# Editing a nanobody against acetoacetate decarboxylase

The starting design is a nanobody that rests all three CDR loops on acetoacetate decarboxylase from the Terrabacteria group. Every structure and binding effect described here is computed rather than measured.

Target sequence: MAVIVRKWFGLGRLPADLRCQVEAEGLIYLAEYVAVTRRFTGVIPGLRASHSIASYVGALAFTEQRVLGTLSMVPKLAGRVVDARWDGPQAGAATAEISPTGLQLDLDVADVDPKFSGQLALHFKATIGEDVLSRLPRRSLAFDVPAEYVNLAVGVTYSP

Starting nanobody: QVQLQESGGGLVQAGGSLRLSCAASGSISDIIAMGWYRQAPGKEREFVAGIFVVGITFYADSVKGRFTISRDNAKNTVYLQMNSLKPEDTAVYYCAVKTGAYGPIFDQSTDSVDYWGQGTQVTVSS

The two are predicted to dock like this:
Amino acid sequence: MAVIVRKWFGLGRLPADLRCQVEAEGLIYLAEYVAVTRRFTGVIPGLRASHSIASYVGALAFTEQRVLGTLSMVPKLAGRVVDARWDGPQAGAATAEISPTGLQLDLDVADVDPKFSGQLALHFKATIGEDVLSRLPRRSLAFDVPAEYVNLAVGVTYSP
Amino acid sequence: QVQLQESGGGLVQAGGSLRLSCAASGSISDIIAMGWYRQAPGKEREFVAGIFVVGITFYADSVKGRFTISRDNAKNTVYLQMNSLKPEDTAVYYCAVKTGAYGPIFDQSTDSVDYWGQGTQVTVSS
């Protein structure tokens, strides 16, 4: 059936080290091979976009400690774009909303780096049952993100 | 190198259906996604639907619920089933392939596409 060559096997999965970490933290939910829609309007070094829409494959995990979201990027198989503790200060440049349809990340990128401007959104499309949602410490988070996560999420096309 | 062979276009009345096919050959082990774009006269080429090699699909908002993309991995062939066709679906439809490269898997502009087919005309009469 699947003639998927082995070099793509990890695309959409958590890397082994992250998989071990989330299991040790008390895994509540894991979705691999998640469709992720990225919307971006703005300017960062190397990229200017207006209503840019891109599609990624990624993974989404909830543990007893944190929310973790990754995008698979070739040649890197997965990179973190969401990594936020439930018990964090609930302040920062990014907000995440968890719902039955997945995780919606929204970010004013000017609040990450003064050289950035615009709005970045990621939607991790997942069906999340009420049995999972009821186990989460919260469904709305606010947190800081490093600039590196913005670069990963926009797939930095360096300025020529 | 990847070669793409498209088929299935034609003339159909509004409300009708067509099925497009695109067979890939050559260096097919590098393909990570296949899909369809379309270009109406006087307009830029736009994304229609894509399928990731692991089976995940994504669609432009304008075709959701009407078009279905699928893939036969044994034949390296992607299909676009187009139902409830409208005159605004009239365009040349291009098969598109993304191979293992940096960046997003599909940008809904054309910049992420590594190989294009020659196109097949779909005409929907009112």

Numbering is sequential along each chain and follows no antibody scheme. CDR1 sits by target K7 and W8, and CDR2 covers a largely hydrophobic patch including target L11, Y33 and V57. CDR3 pairs its backbone with a target strand at I53 and S55. Each step edits the template, meaning the best nanobody so far.

## Across the three loops

Problem 1. Would you expect F58→T to loosen the binder's hold?

Solution. Yes, the predicted hold loosens, and the starting design remains the template. Binder F58 lies against target S55. Threonine keeps that contact and adds a hydrogen bond, which apparently does not repay the loss of the broad aromatic ring.

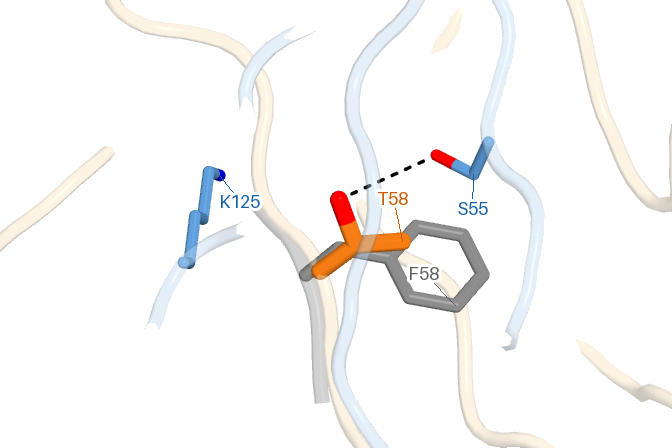
F58→T near target S55 and K125, with the old side chain gray, the new one orange and target residues blue. In every panel, a dashed line is a polar contact in that particular model; only those that persist from model to model count as bonds in the text.

Problem 2. Say what S29→G + I56→L + F58→L + P104→N does to the interaction.

Solution. It greatly weakens the predicted interaction and is dropped. In the template, S29 grazes the target, I56 meets target Y33, A35 and V57, F58 meets target S55, and P104 rests on target A54 and Y56. The variant cannot be placed reliably. Losing the ring or proline's rigidity may matter, but no edit is isolated.

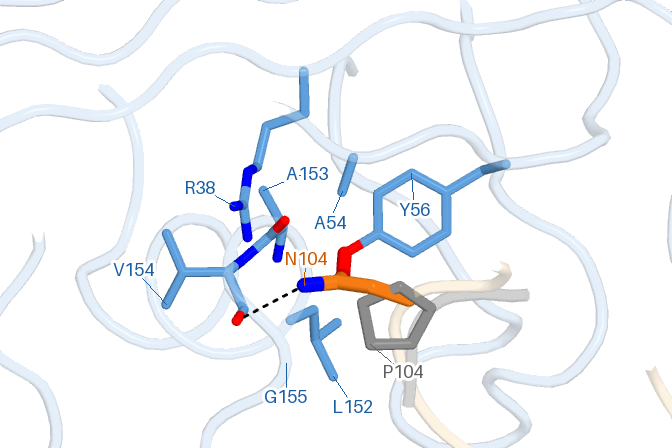
P104→N, with target residues including A54 and Y56.

Problem 3. Is the F52→K + G100→I + G103→D + I105→Q version a better binder than the template?

Solution. No, it is predicted to be far poorer, and the template stands. Binder F52 and I105 both touch target V57, while the glycines only skim the surface. No dependable pose emerges, perhaps because hydrophobic contacts turn polar while CDR3 gains bulk.

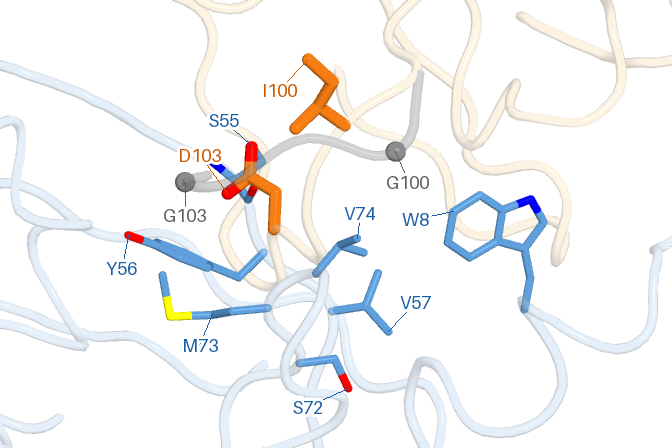
G100→I and G103→D laid onto the template's pose, with target residues including W8, M73 and V74.

## The CDR3 strand pairing and the CDR1 edge

Problem 4. Any binding penalty from Q108→W?

Solution. Yes, a large predicted penalty, so the edit is discarded. Binder Q108 lies against target I53, and their backbones share a hydrogen bond. With tryptophan, the binder's placement becomes uncertain, suggesting that a bulky, mostly nonpolar ring suits this end of the pairing poorly.

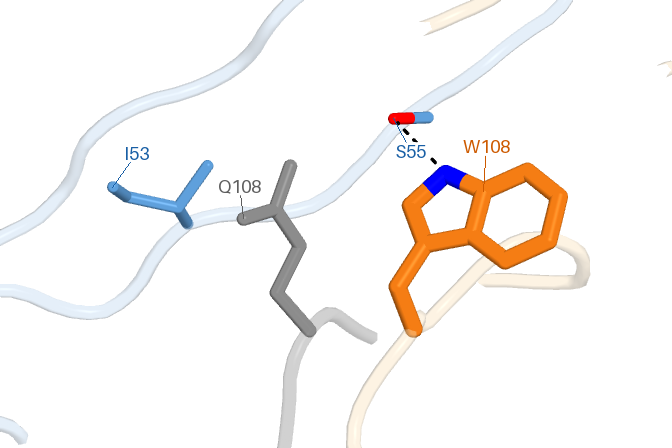
Q108→W beside target I53 and S55.

Problem 5. Would you expect S29→N to loosen the hold?

Solution. No, the predicted hold is about the same, and the template keeps serine. Both residues only brush target K7 and W8, so exchanging small polar side chains probably changes little at this edge.

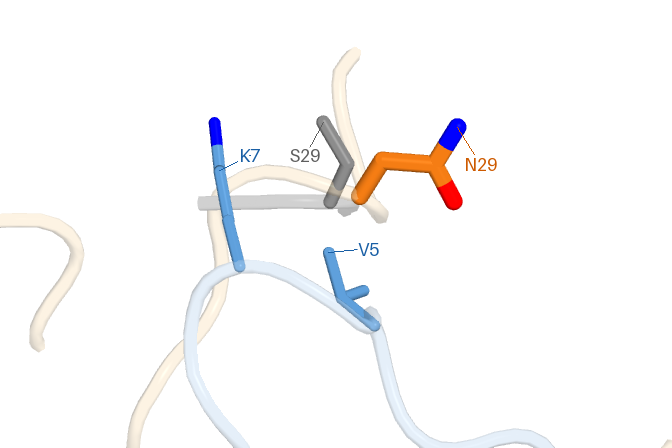
S29→N near target V5 and K7.

Problem 6. Say what Q108→L does to the interaction.

Solution. It sharply loosens the modelled interaction and is not kept. Where glutamine pairs with target I53, leucine yields no trustworthy pose. Leucine is close to glutamine in size, so lost polarity explains both this result and tryptophan's better than bulk alone does.

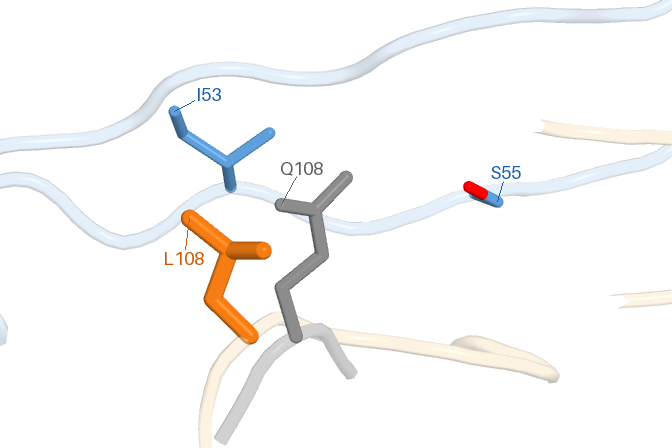
Q108→L beside target I53 and S55.

Problem 7. Does the Q108→D version bind better than the template?

Solution. Yes, it is predicted to bind better and becomes the template. Aspartate preserves the backbone pairing with target I53 and adds a side-chain hydrogen bond to that residue's backbone. Elsewhere, binder V53 gains contact with target V5, and binder I56 loses target V57. The new bond or the negative charge could account for the gain.

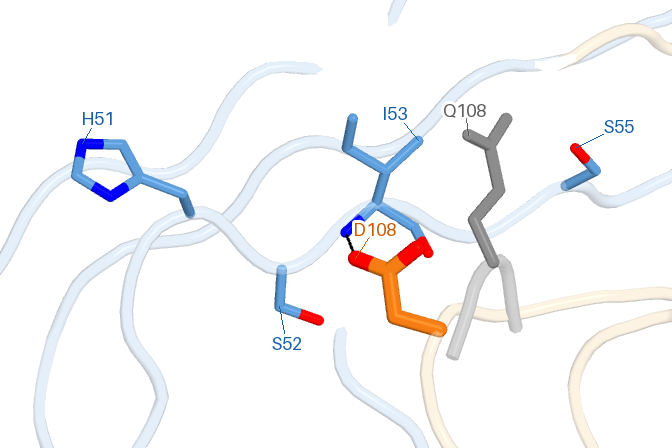
Q108→D with target H51, S52, I53 and S55.

Problem 8. Any binding penalty from I105→L?

Solution. None; the prediction is a bonus, and L105 joins the template. Both residues bond to the backbone of target S55 and touch target V57, but leucine trades target Y56 for M73. Moving the branch farther from the backbone plausibly improves the fit in this hydrophobic spot.

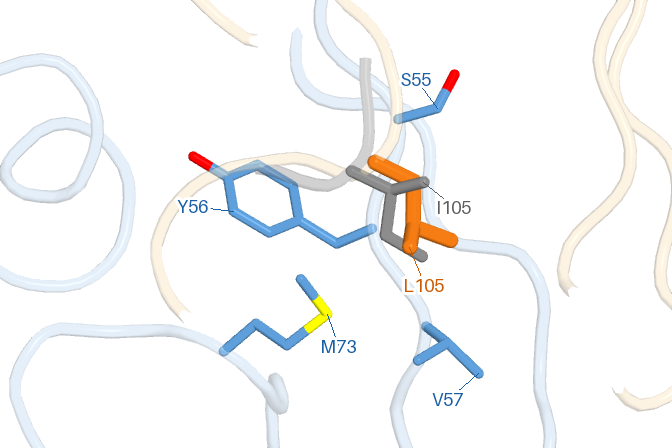
I105→L among target S55, Y56, V57 and M73.

## Where CDR2 and CDR3 meet the sheet

Problem 9. Would you expect F52→H + F58→L + Y102→L + D108→A to loosen the hold?

Solution. Yes, the predicted hold is far looser, so the template is unchanged. The edits replace aromatic residues that cover target L11, V57, S55 and P75, among others, and remove the carboxylate beside target I53. The variant has no convincing pose, and the blame cannot be divided among its edits.

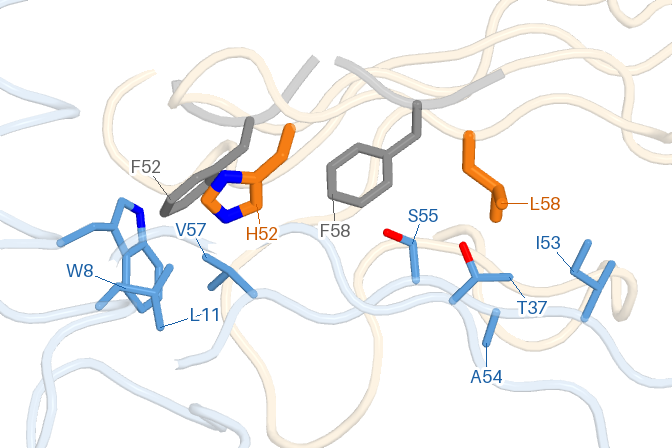
F58→L and F52→H, with target residues including L11, S55 and V57.

Problem 10. Say what L105→N does to the interaction.

Solution. It severely weakens the computed interaction, and leucine stays. Binder L105 nestles against target V57 and M73, whereas the asparagine variant finds no reliable placement. An amide there would probably shed water without finding adequate hydrogen-bond partners.

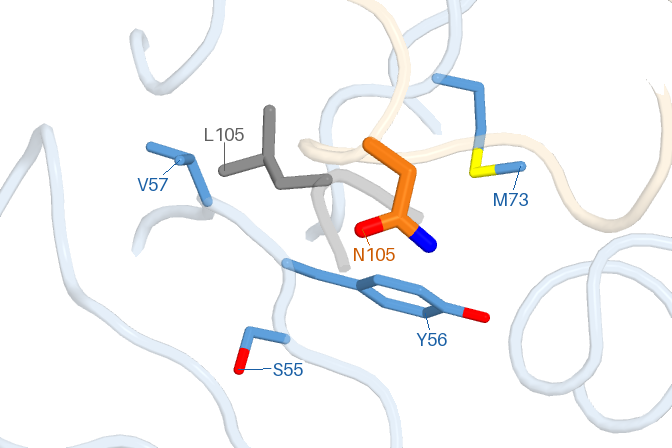
L105→N among target S55, Y56, V57 and M73.

Problem 11. Is the V54→G + I56→V + G100→S + Y102→R version a better binder than the template?

Solution. Yes, it is the better binder in prediction, and all four edits carry forward. On the binder, G54 gives up contact with target Y33, V56 retains target Y33 and A35, and S100 still only grazes target M73. R102 skims target M73 and P75, where tyrosine rested on V74 and P75.

Elsewhere, binder F52 gains target Y33 and binder L105 gains target Y56, while binder I31 loses its hydrogen bond to target W8. The central side chains may settle better, but these mixed changes do not clearly explain the gain or single out an edit.

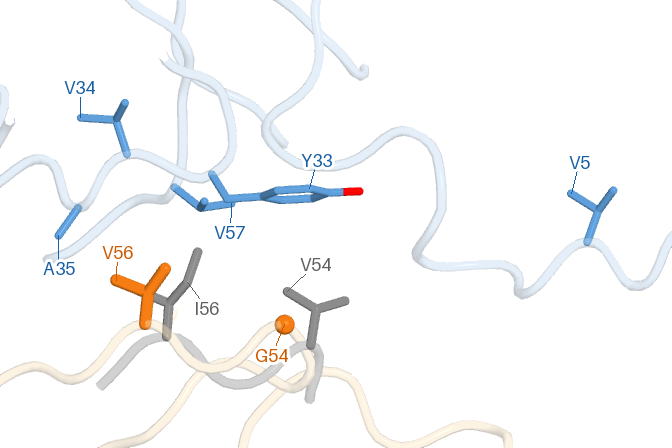
I56→V and V54→G, with target residues including Y33, A35 and V57.

Problem 12. Any binding penalty from V53→W?

Solution. None is predicted, and no bonus either, so valine stays. Both side chains lean on target W8. The larger ring finds no additional partner, which may be why its size brings nothing.

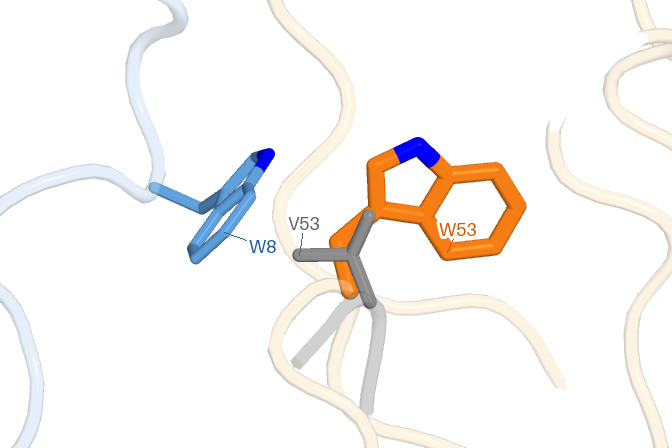
V53→W beside target W8.

Problem 13. Would you expect F52→K to loosen the hold?

Solution. Yes, the modelled hold loosens greatly, and phenylalanine is retained. Its ring fits among target L11, Y33 and V57, while the lysine variant cannot be positioned with confidence. Burying a charge in this patch is probably costly, and this edit may also have contributed to the loss in step 3.

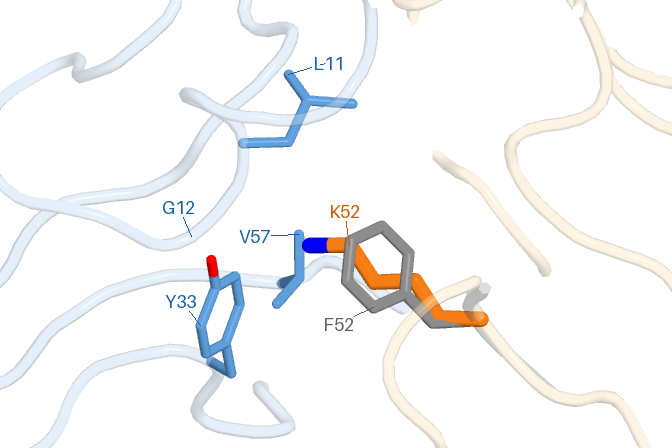
F52→K laid onto the template's pose, with target L11, G12, Y33 and V57.

## Along CDR3 and back to CDR2

Problem 14. Say what D108→E does to the interaction.

Solution. Nothing notable; the predicted interaction holds, and the template keeps aspartate. Glutamate maintains the backbone pairing with target I53 but lacks the side-chain hydrogen bond. This suggests that negative charge matters more than that bond in step 7, although no salt bridge appears to explain why.

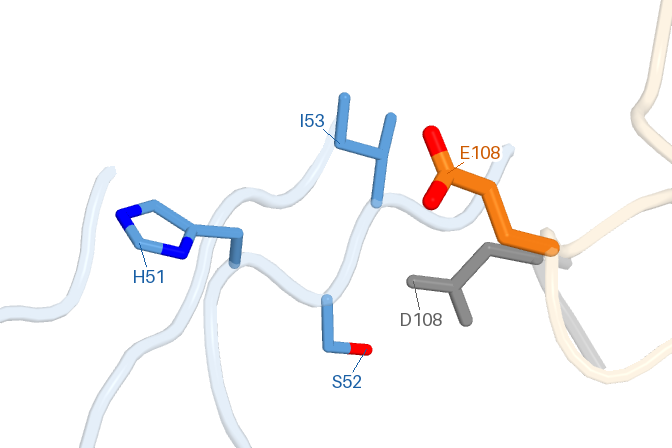
D108→E with target H51, S52 and I53.

Problem 15. Does the G103→D version bind better than the template?

Solution. No, it is predicted to be poorer and is set aside. In this template, G103 forms a backbone hydrogen bond with target M73. Aspartate barely reaches that residue, and binder I32, K98 and L105 also lose contacts. Glycine probably permits a close approach or backbone shape that aspartate disfavors.

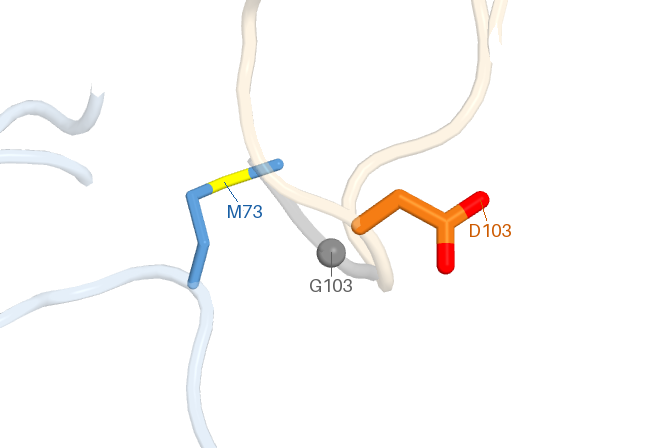
G103→D beside target M73.

Problem 16. Any binding penalty from F52→L + V56→I + K98→L + F106→I?

Solution. Yes, a heavy computed penalty, so none of these edits is kept. They alter the CDR2 contacts around target Y33, the contact of binder K98 with target M73, and binder F106, which pairs with target S55. No credible pose results. Losing both aromatic rings is a plausible cause, though these edits are not tested separately.

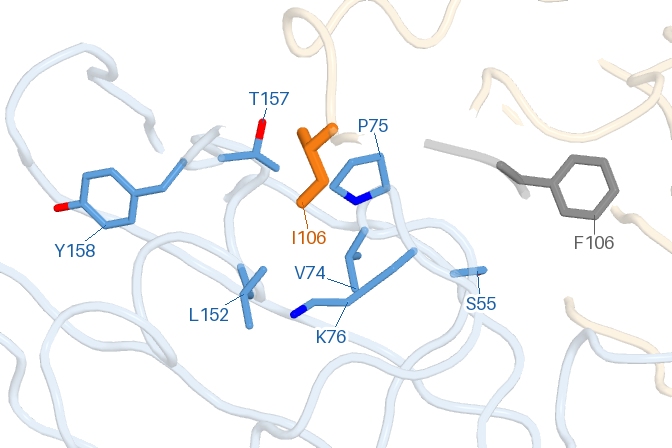
F106→I laid onto the template's pose, with target residues including S55, V74 and P75.

## The whole interface

The best design is the template from step 11, carrying V54→G + I56→V + G100→S + Y102→R + I105→L + Q108→D. It is predicted to bind far better than the start, with a confidently modelled interface.

Final nanobody: QVQLQESGGGLVQAGGSLRLSCAASGSISDIIAMGWYRQAPGKEREFVAGIFVGGVTFYADSVKGRFTISRDNAKNTVYLQMNSLKPEDTAVYYCAVKTSARGPLFDDSTDSVDYWGQGTQVTVSS

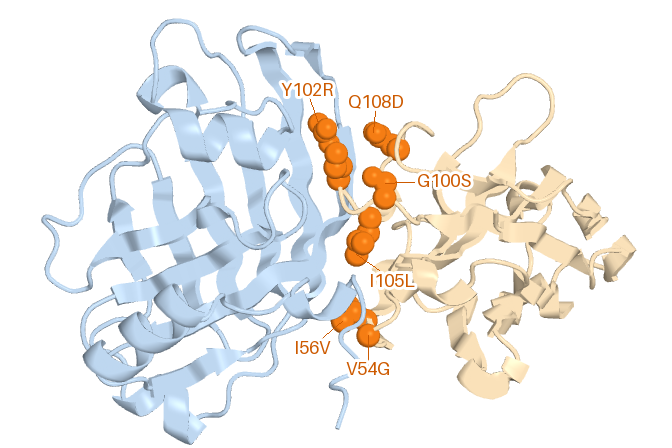
The final complex, with the target pale blue, the binder pale orange and side chains that differ from the start as orange spheres.

The predictions favor a CDR3 that bonds backbone to backbone with the target: binder L105 and F106 with target S55, binder D108 with target I53, and binder G103 with target M73. Within that loop, they prefer glycine at 103, leucine at 105 and either acidic residue at 108.

In CDR2 they favor phenylalanine at 52, against target L11, Y33 and V57, and at 58, against target A35, S55 and Y56. Salt bridges from binder D30 to target K7 and binder D61 to target R39 are present but untested. Binder positions 29 and 53 tolerate the single edits tried.

The predictions argue against a charge at binder position 52, a small polar residue at 58, aspartate at 103, an amide at 105 and a hydrophobic side chain at 108.